# Fitting a minibinder to the Ig-like domain of FcRn

How does a small helical protein grip a surface where a leucine, two alanines and exposed backbone lie among arginines? The nonpolar groups offer little area to bury, while the charged and polar ones need new partners if they are to give up their water. That was the problem posed by this site on the Ig-like C1-type domain of the human IgG receptor FcRn large subunit p51.

The target sequence: PPSMRLKARPSSPGFSVLTCSAFSFYPPELQLRFLRNGLAAGTGQGDFGPNSDGSFHASSSLTVKSGDEHHYCCIVQHAGLAQPLRVE

The starting 81-residue minibinder: PSRAELARALRRALIQEGMLENLSEAERREIVRRARSPRDAVRRVFAILRRRLRAKGDLDEAQVENSEALLWRSVRRALAQ

Folding the sequences together gives this model.
């Protein structure tokens, strides 16, 4: 199953980038989604690739207004998880 | 569908959409008890969520309408299983 992180970083003035990252998972099929206030907020801009040990990594990034970051979480879906996992 | 089937389908759909934590068990039971149809159950979910979001000043009708459509699709899928 994936190890997960959700991080926020400033970007241009007034905006931040949220990045939801998944590490060391197999099989490679995985979906990341963002929620704002518990409701669908898009999937963001994604990245995906293999690791040297045969596992995979993925990330997705979403630009949000500064100060709004705490309204967001990430949902990960993967076969290694019994149900979709909310990452905050 | 029966009340038991609706309860199961609604729970599965909420899990699929990452929304299970948005409602208490008591709220989910009351929705299933009062719903006149599976579509009405979804409408009742969003009646609760709209009230909460409005109270916090966070209501975005376009986001809510889209999320309601997604949950309804998930409920239909769960009932078909």
């Amino acid at each position: 199953p994936p190890s997960m992180r959700l991080k926020a970083r400033p970007s241009s003035p007034g905006f931040s980038v949220l990045t939801c990252s998944a590490f060391s998972f197999y099989p490679p099929e995985l979906q990341l989604r963002f929620l704002r206030n518990g409701l669908a907020a898009g999937t963001g801009q994604g990245d995906f690739g293999p690791n040297s040990d045969g596992s995979f990594h993925a990330s997705s990034s979403l630009t949000v207004k500064s100060g709004d970051e705490h309204h967001y979480c990430c949902i990960v879906q993967h076969a290694g998880l019994a149900q979709p996992l909310r990452v905050e | 569908p029966s009340r038991a089937e609706l309860a199961r389908a609604l729970r599965r759909a909420l899990i699929q959409e990452g929304m299970l934590e948005n409602l208490s068990e008591a709220e989910r039971r009351e929705i299933v008890r009062r719903a006149r149809s599976p579509r009405d159950a979804v409408r009742r979910v969003f009646a609760i969520l709209r009230r909460r979001l409005r109270a916090k000043g966070d209501l975005d009708e376009a986001q809510v309408e889209n999320s309601e459509a997604l949950l309804w699709r998930s409920v239909r899928r769960a009932l078909a299983q």

All structures and binding effects described here were predicted by computation, and none was measured in a laboratory.

In the starting model, the binder's Phe46, Gln63 and Ser67 gathered around target Leu39, and its Glu17 formed a salt bridge with target Arg33. Each candidate was built from the best design so far, called the parent, and compared with it.

## V64I

The V64I candidate was probably a worse binder, according to the prediction. Val64, in the binder's fourth helix, only grazed target Leu39, and with isoleucine there the binder could not be placed reliably. The extra methyl group may have lacked room, but so faint a contact does not settle the cause. The starting design remained the parent.

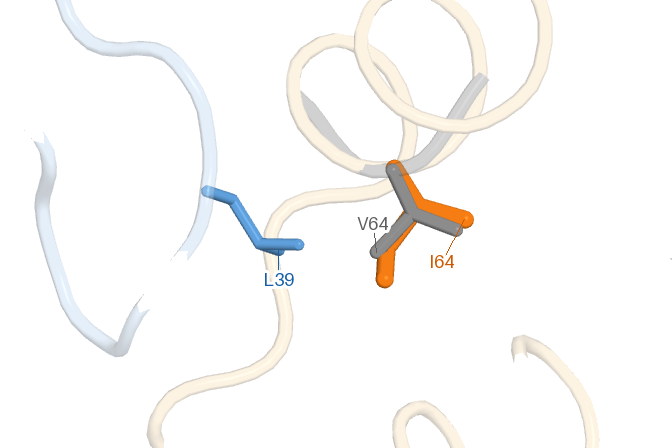
V64I beside target Leu39, with the old side chain in gray, the new one in orange and the target residue in blue. Dashes in these pictures mark polar contacts in a single prediction; the text follows the consensus of the predictions, so the two can differ.

## N22Q/Q63H

Against the target, the N22Q/Q63H variant was predicted to perform far better than the parent. In a binder loop, Asn22 had hydrogen-bonded to target Arg86 and the backbone of Gly38, whereas the longer Gln22 rested against Gly38. In the fourth helix, Gln63 had bonded to the backbone of target Arg36, Leu39 and Ala40. His63 instead lay against Arg36 and hydrogen-bonded to target Tyr72.

Elsewhere, binder Met19 settled onto target Leu39 and Ala40, and binder Glu17 reached Ala40, while contacts with target Gln83 and Arg86 were lost. Better cover of the nonpolar patch may have outweighed the lost hydrogen bonds, though neither substitution can take the credit alone. Both were carried forward.

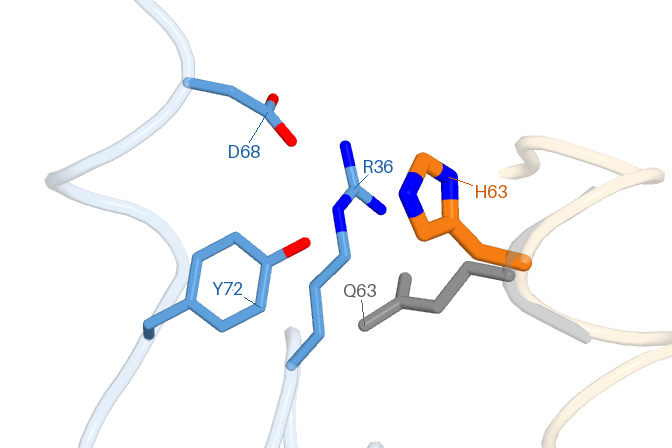
Q63H with target Arg36, Asp68 and Tyr72, the old binder overlaid on the new pose.

## D58L

D58L was likely slightly beneficial for binding, as modelled, and joined the parent. Both aspartate and leucine at this loop position only brushed target Asn37 and His71, so the contacts explain little. An uncharged side chain may simply have been easier to accommodate at the rim, where aspartate had no salt bridge.

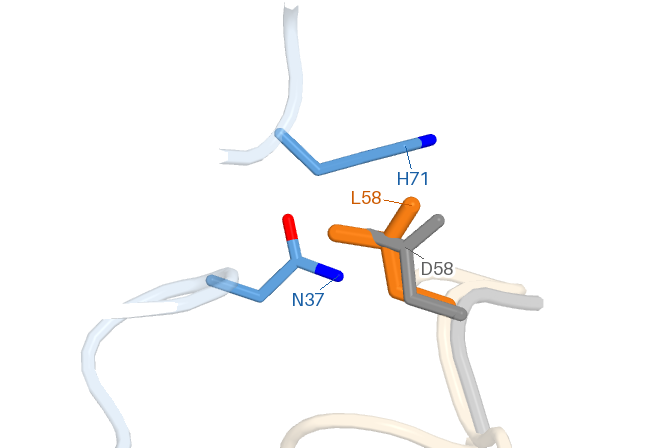
D58L near target Asn37 and His71.

## Q22L

The prediction marked Q22L as probably a far worse binder, and it was dropped. Binder Gln22 had lain against target Gly38, but the leucine variant yielded no dependable bound structure. Glycine leaves its polar backbone exposed, which plausibly suits an amide neighbour better than a branched hydrocarbon.

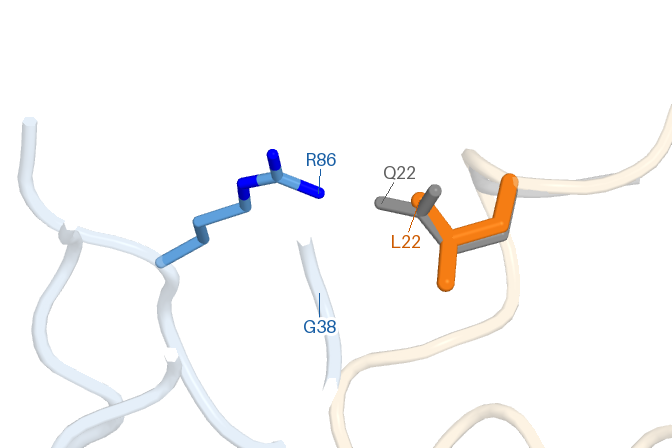
Q22L with target Gly38 and Arg86, the old binder overlaid on the new pose.

## D60E

The D60E variant performed far worse than the parent in the calculations. Asp60, in a binder loop, had formed a salt bridge with target Arg36, and with glutamate the binder's placement became uncertain. Since the charge was unchanged, the likely trouble was geometry: one extra methylene can carry a carboxylate past its partner. Asp60 stayed.

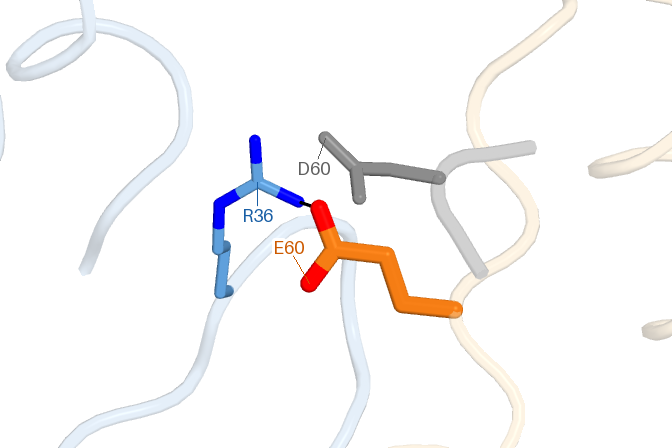
D60E beside target Arg36.

## N66F

Relative to the parent, N66F was predicted to be beneficial for binding. Asn66, in the binder's fourth helix, had scarcely reached target Ala41, while Phe66 packed against it. A broad nonpolar ring probably covered that small methyl group better than an amide could. The gain came even though binder Arg73 now sat near the similarly charged target Arg33. The parent became N22Q/D58L/Q63H/N66F.

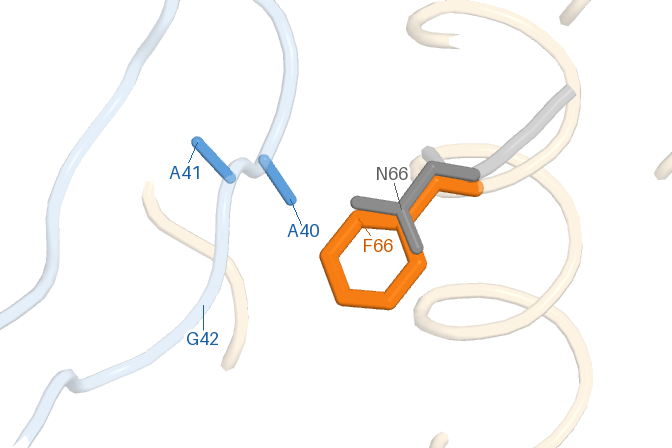
N66F with target Ala40, Ala41 and Gly42.

## E65A

E65A was probably a neutral change and was not kept. Neither side chain at this fourth-helix position made lasting contact with the target. Elsewhere, binder Gln16 gained contacts with target Gln31 and Arg33, while the salt bridges to target Arg36 and Arg86 disappeared and binder Phe46 left target Leu39. These shifts may have roughly cancelled.

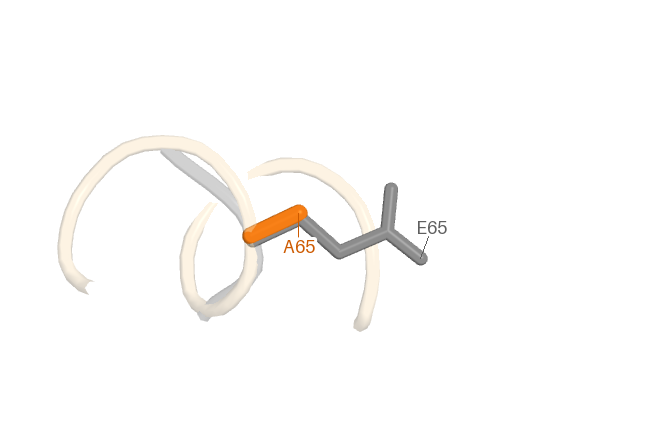
E65A, with no target residue close enough to be drawn.

## M19T/F66E

Against the target, M19T/F66E was computed to perform far worse than the parent, and it was discarded. Binder Met19 had covered target Leu39 and Ala40, and binder Phe66 had covered Ala41. With a short polar residue and an acid in their places, no convincing complex emerged. Loss of nonpolar cover is a reasonable explanation, although the two effects cannot be separated.

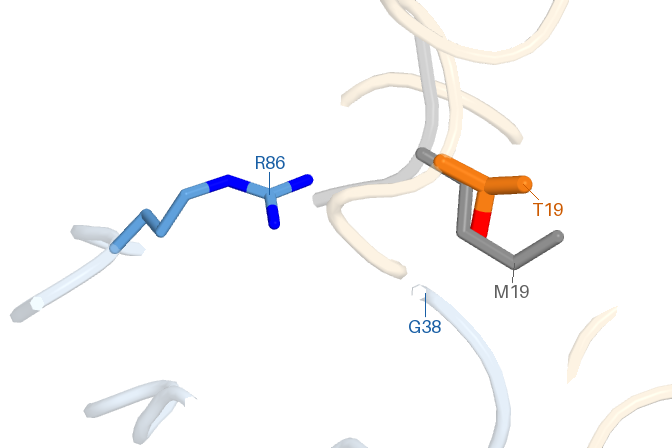
M19T with target Gly38 and Arg86, the old binder overlaid on the new pose.

## E17W/E21Y

E17W/E21Y was expected to be neutral for binding, so the parent stood. In the binder's first helix, Trp17 replaced the salt bridge to target Arg33 with packing against Arg33, Leu35, Ala40 and Gly42. In the following loop, Tyr21 hydrogen-bonded to target Arg86, where Glu21 had made a salt bridge. Among other shifts, binder Asp60 lost its bridge to target Arg36. The added aromatic surface apparently did no more than repay the lost charge pairs.

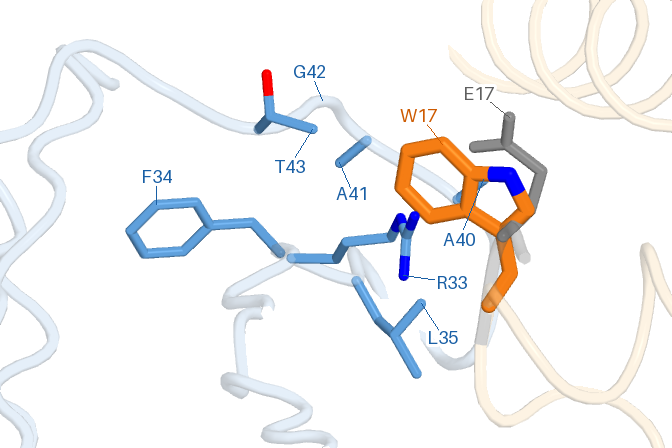
E17W with nearby target residues including Arg33, Leu35, Ala40 and Gly42.

## E17Q/Q22H

E17Q/Q22H came out of the modelling as probably a far worse binder and was set aside. Gln17 lacked the charge that had paired with target Arg33, and His22 put a rigid ring where glutamine had met target Gly38. Either could have mattered, and there was no trustworthy bound structure to show which.

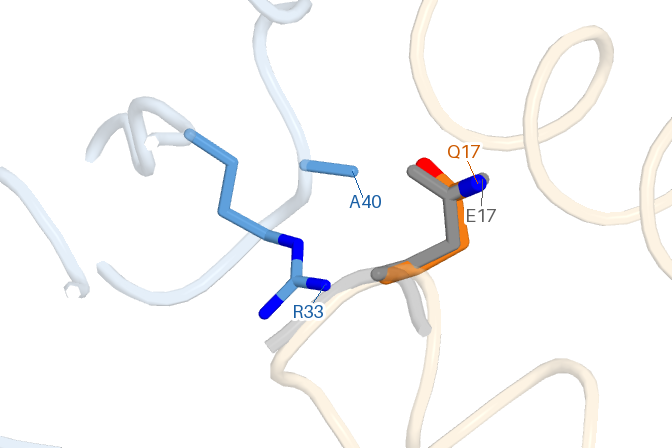
E17Q beside target Arg33 and Ala40.

## H63Q/R73E

The H63Q/R73E variant was predicted to perform worse than the parent. Restoring binder Gln63 added hydrogen bonds to target Arg36 and packing against Leu39. Binder Glu73 removed the positive charge near target Arg33 but found no steady partner. These changes looked attractive locally, yet binder Val64 and Leu70 lost their hold on target Leu39 and Ala41, respectively, which may have cost more. Neither substitution was retained.

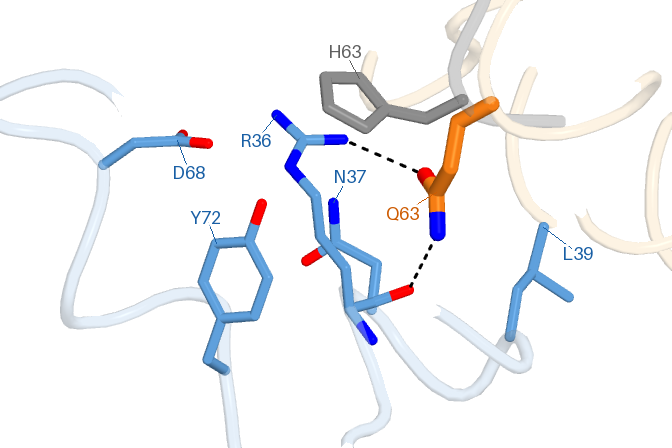
H63Q with target Arg36, Asn37, Leu39, Asp68 and Tyr72.

## A80R

A80R was likely detrimental to binding, by the computed comparison, and was left out. Near the end of the binder's fourth helix, neither residue engaged the target steadily, so direct contacts do not explain the result. Among more distant changes, binder Asp60 parted from target Arg36 and binder Leu70 from target Ala41, hinting at an indirect effect.

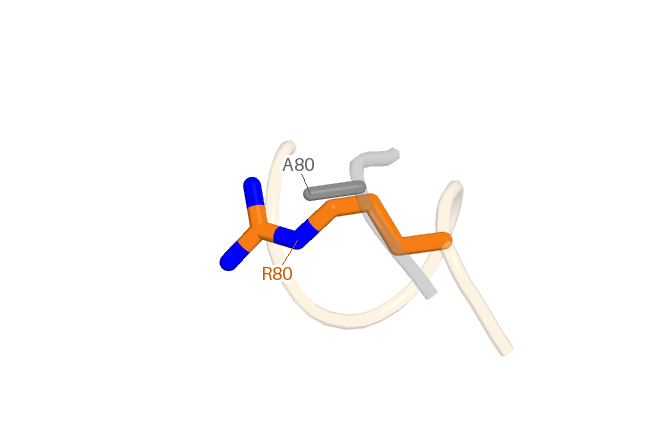
A80R, with no target residue near enough to be shown.

## L58D

The reversion L58D was modelled as probably a worse binder. Binder Leu58 had only skimmed target Arg36, Asn37 and His71, while Asp58 sat more closely against Asn37. However, binder Asp60 lost its salt bridge and binder Leu70 its contact with target Ala41. A second acid in this loop may have unsettled Asp60. The result agreed with the earlier slight preference for leucine, which stayed.

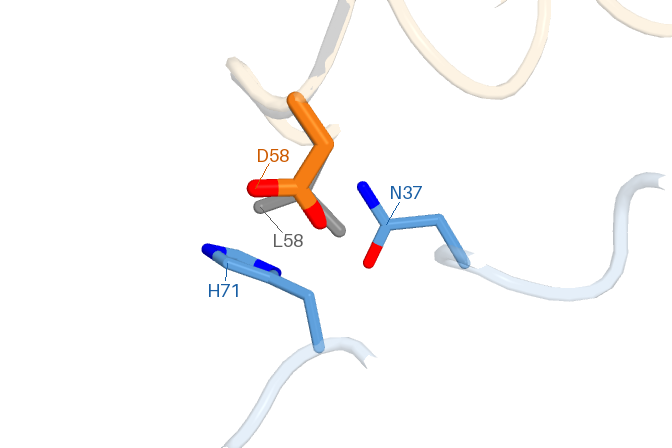
L58D near target Asn37 and His71.

## Q22L in the Phe66 background

Tried on the current parent, Q22L was predicted to perform far worse and was not adopted. This time a bound structure could be read: binder Leu22 made only glancing contact with target Gly38 and Leu39, and its neighbour Glu21 lost the salt bridge to target Arg86. Glutamine may therefore have helped position the whole loop.

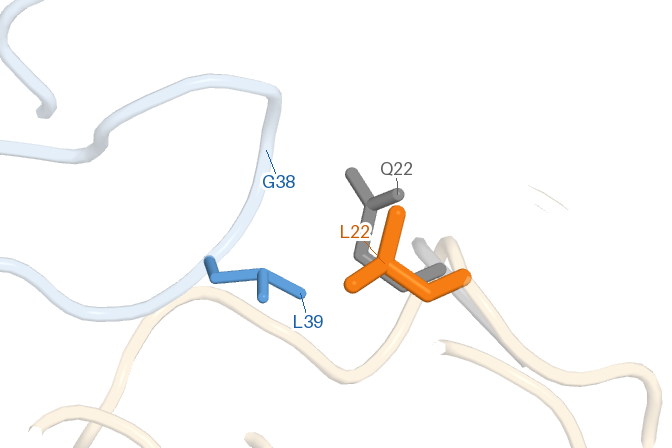
Q22L beside target Gly38 and Leu39.

## What this target wants from a binder

The best design was N22Q/D58L/Q63H/N66F. It was predicted to bind far better than the start, with moderate confidence in the modelled interface.

Its sequence: PSRAELARALRRALIQEGMLEQLSEAERREIVRRARSPRDAVRRVFAILRRRLRAKGLLDEAHVEFSEALLWRSVRRALAQ

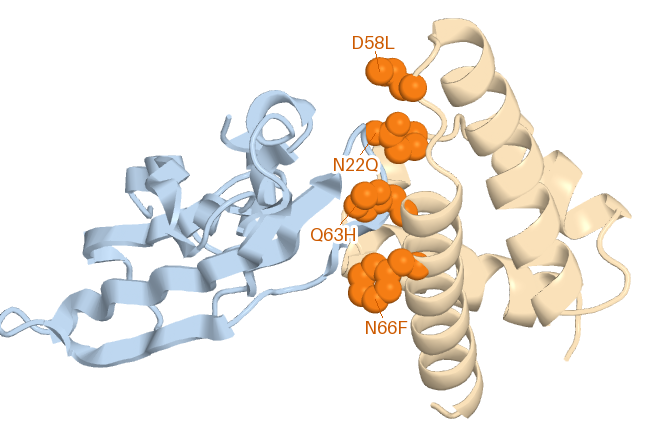
The final complex, with the target in pale blue, the binder in pale orange and the side chains that differ from the start as orange spheres.

The predictions favored nonpolar cover over target Leu39, Ala40 and Ala41. Binder Met19, Phe46, Leu49, Leu53 and Val64 surrounded the leucine, binder Phe66 and Leu70 covered the alanines, and binder Ser67 hydrogen-bonded to the target backbone there. Around this core, binder Glu17, Glu21 and Asp60 paired with target Arg33, Arg86 and Arg36, respectively. Aromatic residues at binder positions 17 and 21 were tolerated together, but position 60 strongly preferred the shorter acid.

Elsewhere on the binder, the predictions favored Gln22 together with His63 and, more modestly, leucine over aspartate at 58. They argued against leucine at 22, glutamate at 60, isoleucine at 64 and arginine at 80, and against the pairs M19T/F66E, E17Q/Q22H and H63Q/R73E. Overall, they favored keeping the small hydrophobic patch covered, with a flexible amide beside target Gly38 and well-placed partners for the surrounding arginines.